Student: The target is the ribonuclease P protein component from Candidatus Schekmanbacteria: MEKVNSLKPIERIKRNSEFKLVLGKGERVESGNLIFYFAENQLGFSRIGLSLSKKTGNAVKRNRIKRLIREVFRRKKKGFKKGYDIVVMCRKTIPEIKLTQMEIIFSRALSISKILQEENF

The starting minibinder is: MSEEEKRLRQFRGFLRFLLDFYRRFLEKVRERGGKPTEEEIKEYLAKIEDFITIYLQDPDLFPQ

Predicted structure:
Amino acid sequence: MEKVNSLKPIERIKRNSEFKLVLGKGERVESGNLIFYFAENQLGFSRIGLSLSKKTGNAVKRNRIKRLIREVFRRKKKGFKKGYDIVVMCRKTIPEIKLTQMEIIFSRALSISKILQEENF
Amino acid sequence: MSEEEKRLRQFRGFLRFLLDFYRRFLEKVRERGGKPTEEEIKEYLAKIEDFITIYLQDPDLFPQ
Repeated sequence: MEKVNSLKPIERIKRNSEFKLVLGKGERVESGNLIFYFAENQLGFSRIGLSLSKKTGNAVKRNRIKRLIREVFRRKKKGFKKGYDIVVMCRKTIPEIKLTQMEIIFSRALSISKILQEENF
Repeated sequence: MSEEEKRLRQFRGFLRFLLDFYRRFLEKVRERGGKPTEEEIKEYLAKIEDFITIYLQDPDLFPQ
């Protein structure tokens, strides 16, 4: 089976300066064992960056969690009217969760966010 | 470049990032007026802890 659910390259935050900008000026929101940073960008589309601790688990577990986060992002970005840079990180072990649980975690973070209030009507 | 030199550049980049973040925090408080609130200080420290975690686990994110 091939790895099929990758985001487009432009939808990933690749430049270190852009990643650091989201960390420095972004809004921090906790949901579950994840930490979200939100910042509006001027690109007309949304991007995501991930920083998962090695304490999250072995490489297989980390890659599975990254895939879940990216899949939820792919679904949620369709509803955004503006472009956002989103960084998701974790400092601790994440329990084994399903896609539906990840969607709940992500949605709660969006609902708490002051920057995304207009998106949540 | 040696591994040691690379680590020193990454560490210096991280320190500059922290100093810039501290400066922006002070500017934000000054623009609002008054002293930092307990909530602002808690958020600031929580972000510092995040940045330290990110640096220790992925120092390549910080400048060469």

Tutor: The structures here are computed, so every effect on binding is a prediction, not a measurement.

Student: Do F21W, K47M and L61F push affinity up or down?

Tutor: Far down, by prediction. The parent's Phe21 touches target Gly24, and Leu61 touches target Asn16 and Phe19. Its Lys47 hydrogen-bonds to the target's Gly26 backbone and lies against Arg28 and Tyr37. The variant has no reliable pose, and no single mutation can be blamed.

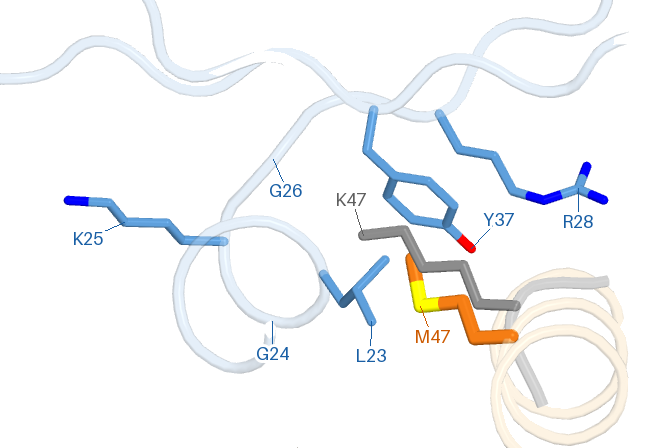
K47M near target Gly26, Arg28 and Tyr37, with the old side chain gray, the new orange and target residues blue. Throughout, dashed lines are the polar contacts of just the one model drawn; a bond that most other predictions lack is treated as absent in the text.

Student: Is the A46Q, D50E, F62W variant an upgrade or a downgrade?

Tutor: A large predicted downgrade, with no dependable pose. In the parent's second helix, Asp50 forms salt bridges with target Arg28 and Arg91 and hydrogen-bonds to Tyr37. Glutamate may be too long there, though the other mutations could be responsible.

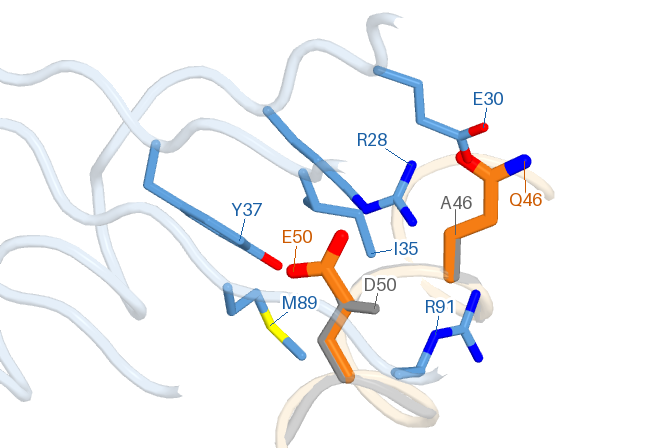
D50E and A46Q laid onto the parent's pose, near target Arg28, Tyr37 and Arg91.

Student: Are A46Y, E49K and F62S a gain or a loss?

Tutor: Seemingly a wash in the model. Binder Tyr46 still touches target Arg28, Lys49 replaces a salt bridge to target Arg91 with a like-charge pairing, and Ser62 lets go of target Lys20. The pose shifts, and new contacts with target Lys20, Leu23 and Gly24 may compensate.

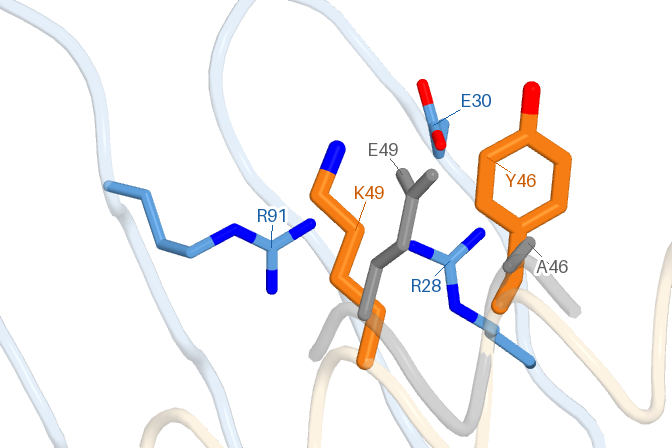
A46Y and E49K near target Arg28 and Arg91.

Student: Which way does K47N move affinity?

Tutor: Down, the prediction says. The shorter asparagine loses the bond to target Gly26 and only grazes Arg28 and Tyr37, apparently offering nothing in exchange.

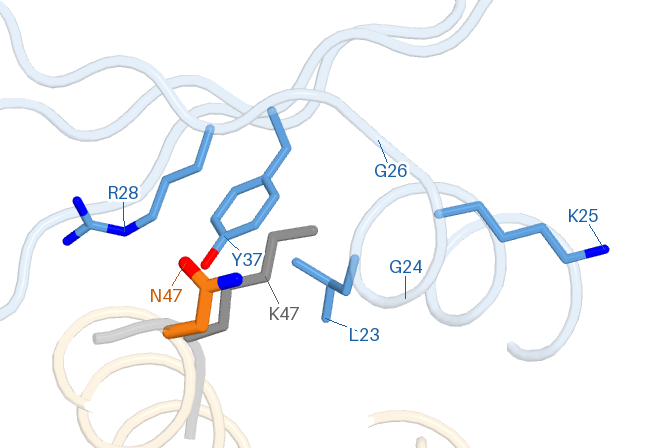
K47N near target Gly26, Arg28 and Tyr37.

Student: Do K47H, E49D and Q57W make an upgrade?

Tutor: A sideways move, as modeled. Binder His47 keeps contact with target Arg28 and Tyr37 but loses the Gly26 bond, and Asp49 hardly reaches target Arg91. Binder Trp57 trades hydrogen bonds to target Ser53 for packing across Ser53, Lys55 and Arg91, perhaps offsetting those losses.

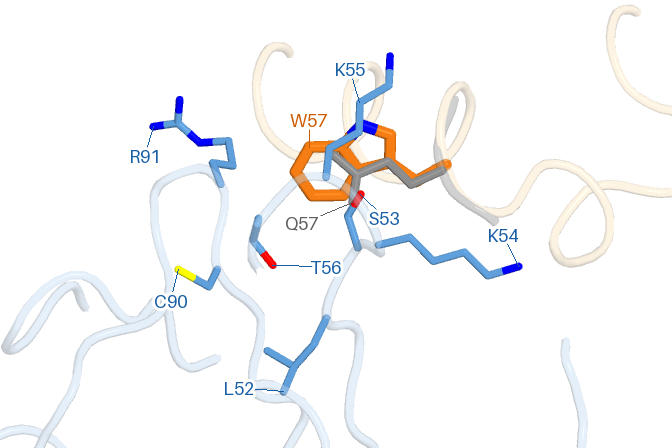
Q57W near target Ser53, Lys55 and Arg91.

Student: Would you call D50P a gain or a loss?

Tutor: A large predicted loss, leaving no credible pose. Proline removes the charge that pairs with the target's arginines and probably disturbs the binder's helix too.

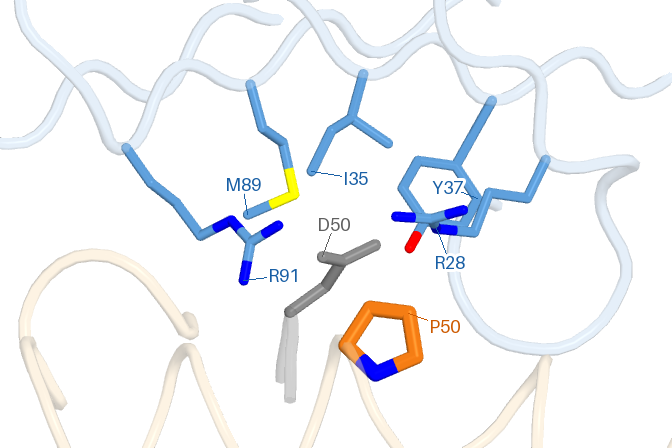
D50P near target Arg28, Tyr37 and Arg91.

Student: Do F17L, F51D and P63A raise or lower affinity?

Tutor: They lower it sharply in the prediction, and the placement becomes uncertain. The parent's Phe17 rests on target Lys20, which Pro63 only brushes, and Phe51 sits against target Leu23 and Tyr37. Putting a charge on that greasy patch is a plausible cause, but an unisolated one.

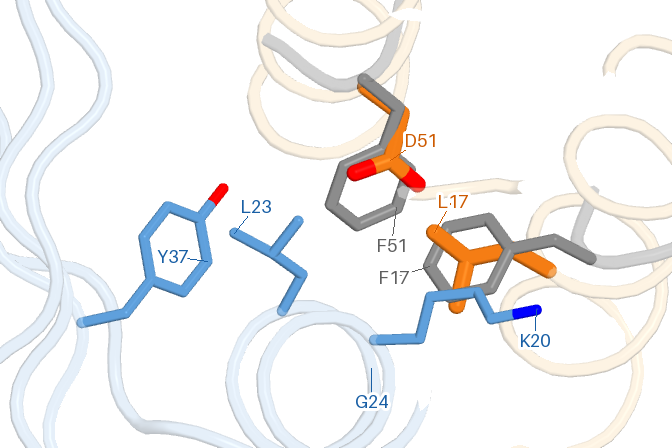
F51D and F17L near target Lys20, Leu23 and Tyr37.

Student: Is L61I an upgrade or a downgrade?

Tutor: A predicted upgrade, and it becomes the parent. This residue in the binder's tail loop shifts its packing from target Asn16 and Phe19 toward Phe19 and Lys20. Binder Phe62 gains a backbone hydrogen bond to Lys20, although Gln57 loses a bond to target Ser53. Isoleucine's branching may seat the loop better.

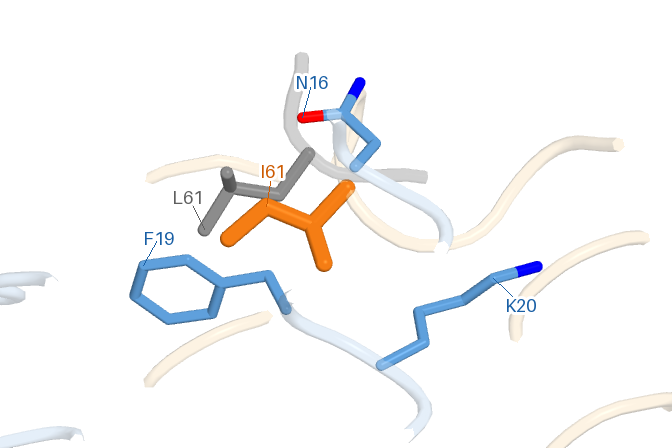
L61I near target Asn16, Phe19 and Lys20.

Student: Is K47L a gain or a loss?

Tutor: A heavy loss in the model, with no trustworthy pose. Leucine cannot replace lysine's hydrogen bond to target Gly26, and its branched, nonpolar shape may fit poorly beside Arg28 and Tyr37.

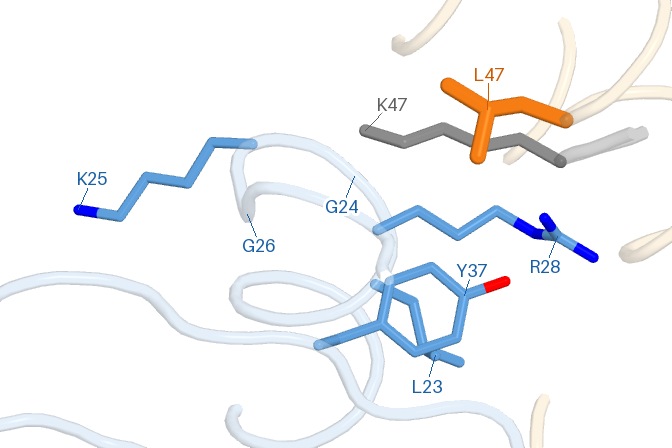
K47L near target Gly26, Arg28 and Tyr37.

Student: Does D50V send affinity up or down?

Tutor: Predicted affinity falls steeply, and no convincing pose remains. Valine cannot bond to target Arg28, Arg91 or Tyr37. Since it disrupts helices less than proline, this points more directly to a need for aspartate's carboxylate.

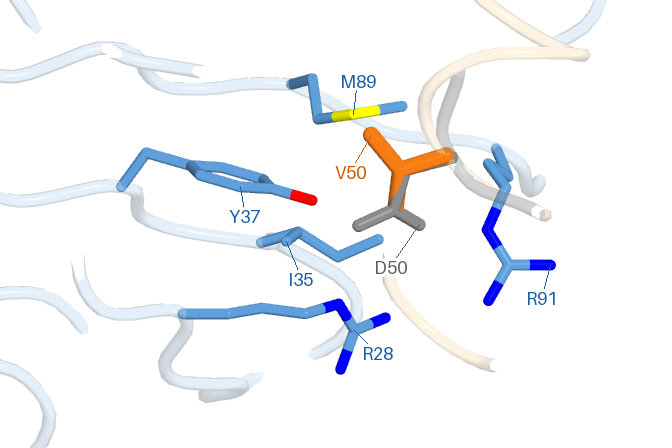
D50V laid onto the parent's pose, near target Arg28, Tyr37 and Arg91.

Student: Upgrade or downgrade for A46S, K47S and D60A?

Tutor: A computed downgrade. Both serines make only glancing contact around target Arg28, the bond to target Gly26 goes, and binder Phe62 loses its bond to target Lys20. Binder Ala60 keeps its hydrogen bond to target Asn16, which uses the binder's backbone.

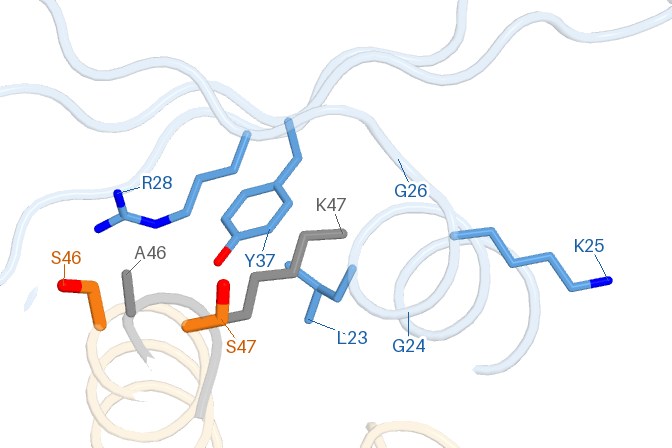
K47S and A46S near target Gly26, Arg28 and Tyr37.

Student: Do F17Y, F51W and F62P amount to a gain or a loss?

Tutor: A large modeled loss. Binder Tyr17 keeps target Lys20 but drops Leu23 and Gly24, Trp51 leaves target Tyr37 for Lys20, and Pro62 has no lasting contact. The pose shifts, possibly because the larger rings fit poorly.

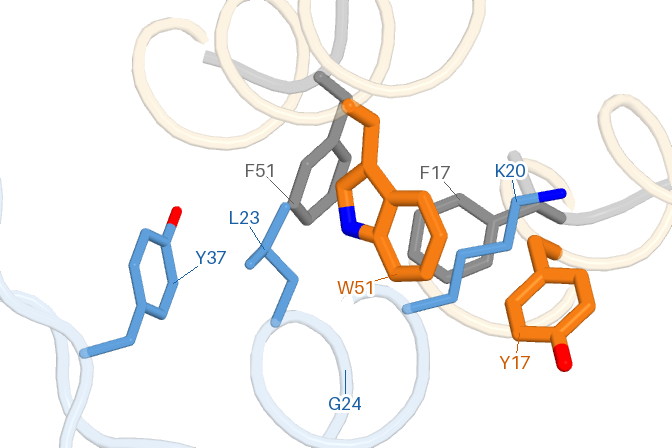
F51W and F17Y near target Lys20, Leu23 and Tyr37.

Student: Where do A46L, F51Y and I61V push affinity?

Tutor: Neither direction, the prediction suggests. Binder Leu46 still meets target Arg28. Binder Tyr51 gives up target Tyr37 but hydrogen-bonds to the Leu23 backbone, perhaps balancing the smaller Val61's looser contact with target Phe19 and Lys20.

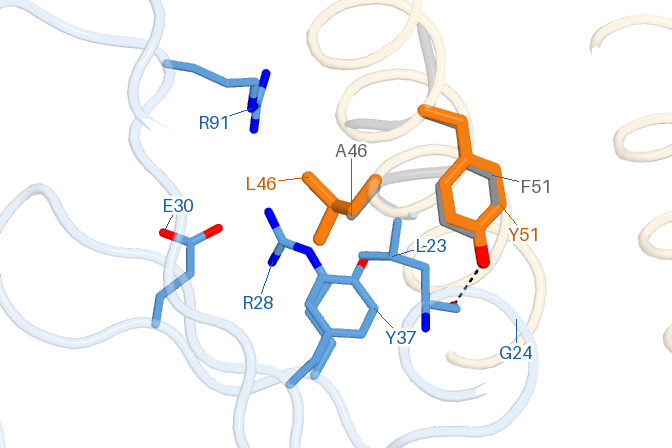
F51Y and A46L near target Leu23, Arg28 and Tyr37.

Student: Are F51L, T53Y and I61L an upgrade?

Tutor: A large downgrade, as computed. Binder Leu51 keeps target Leu23 but loses Tyr37, while Tyr53 leaves target Met89 and hydrogen-bonds to Ser53. Restoring binder Leu61 undoes an earlier gain and probably contributes, as Phe62 loses its bond to target Lys20.

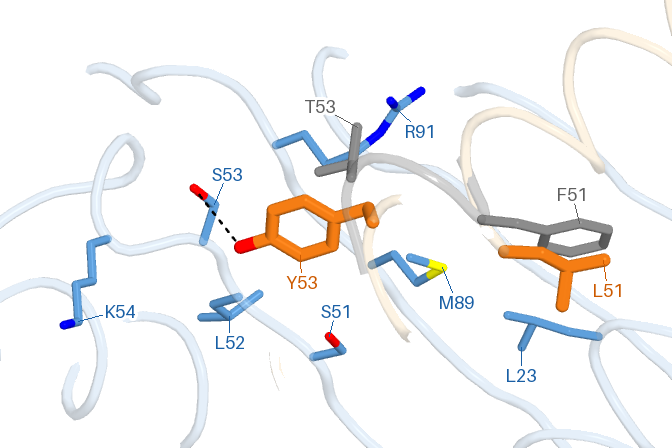
T53Y and F51L near target Leu23, Ser53, Met89 and Arg91.

Student: Gain or loss with D50I, T53Y and P63D?

Tutor: A severe predicted loss, without a reliable pose. Like valine, isoleucine removes the binder's charge between target Arg28 and Arg91. That could be enough, so we learn little about the other mutations.

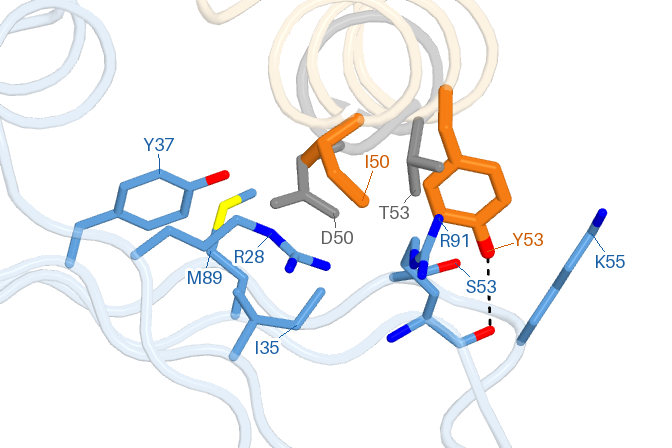
D50I and T53Y near target Arg28, Tyr37, Ser53 and Arg91.

Student: Does F17P move affinity up or down?

Tutor: Far down in the model. The parent's ring covers target Lys20, Leu23 and Gly24, whereas proline holds none of them and may distort the binder's first helix. Hydrogen bonds to target Gly26 and Asn16 disappear too.

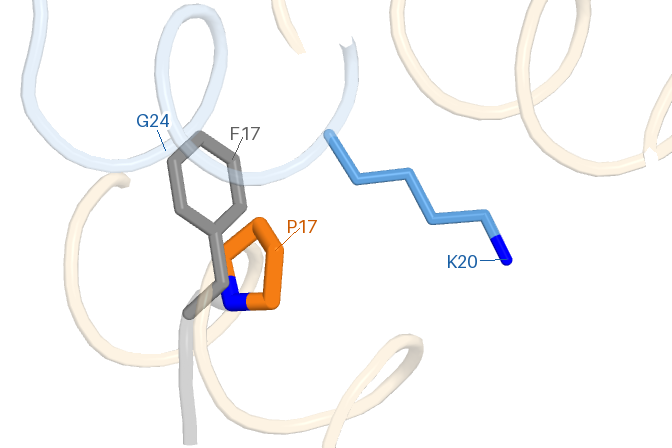
F17P near target Lys20 and Gly24, with the old binder laid onto the new pose.

Student: Is the E43K, K47S, T53E variant an upgrade or a downgrade?

Tutor: An upgrade by prediction, making it the parent. Binder Glu43 scarcely met target Arg28, but Lys43 packs against it and hydrogen-bonds to its backbone. Binder Ser47 gives up target Gly26 and now hydrogen-bonds to Tyr37, which it missed in the earlier serine variant. Binder Glu53 leaves target Met89, bonds to Ser53 and forms a salt bridge with Lys55. An acid plausibly suits that basic patch, but the credit belongs to the combination.

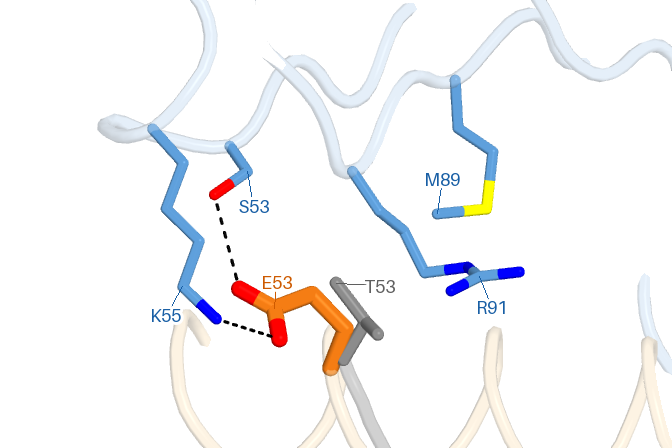
T53E near target Ser53, Lys55, Met89 and Arg91.

Student: Would R24D, P36A and A46S be a gain or a loss?

Tutor: A predicted loss. Binder Asp24 turns a like-charge contact with target Lys25 into a salt bridge, so the contacts explain this poorly. Binder position 36 stays clear of the target, while Ser46 loosens the packing on target Arg28, a possible cause.

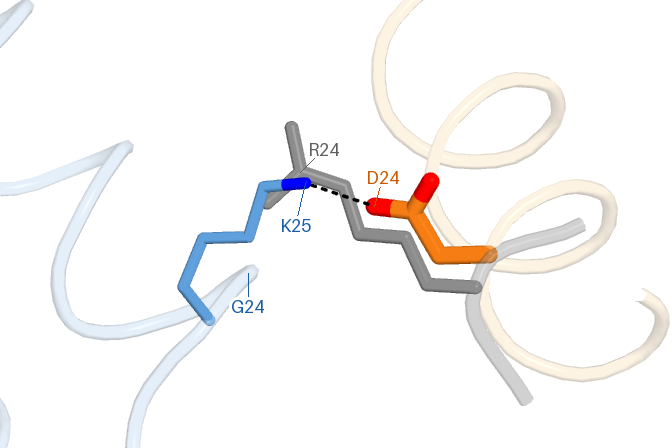
R24D near target Gly24 and Lys25.

Student: Which design comes out best?

Tutor: The one carrying E43K, K47S, T53E and L61I, predicted to bind far better than the start, with a confidently modeled interface: MSEEEKRLRQFRGFLRFLLDFYRRFLEKVRERGGKPTEEEIKKYLASIEDFIEIYLQDPDIFPQ

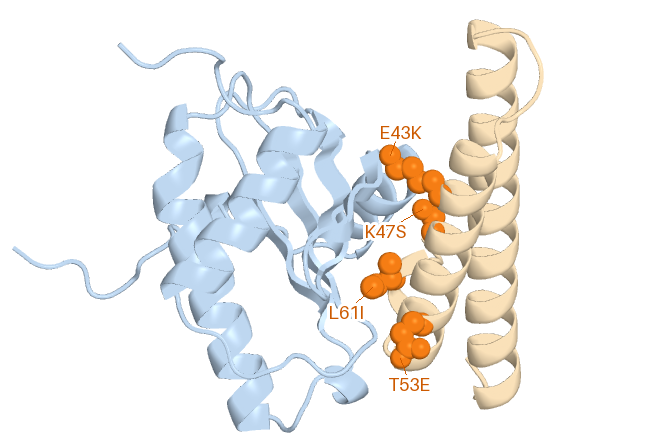
The final complex, with the target pale blue, the binder pale orange and side chains that differ from the start as orange spheres.

Student: What does this target want from a binder?

Tutor: The predictions favor Asp50 between target Arg28 and Arg91, bonded to Tyr37. Beside it they favor a nonpolar surface of binder Phe17, Phe51 and Ile54 around target Leu23, with Tyr51 tolerated in one combination. In the binder's loop, isoleucine at 61 outdoes leucine against target Phe19 and Lys20.

At the edges, they favor binder Lys43, Ser47 and Glu53 together, bonding to the target's Arg28 backbone, Tyr37 and Lys55 respectively. Binder position 46 seems to accept alanine or larger hydrophobic residues, while serine appears only in losing variants.

They argue against replacing Asp50, putting proline at 17 or using leucine or asparagine at 47, and, less certainly, against a charge at 51. An added salt bridge does not guarantee better predicted binding.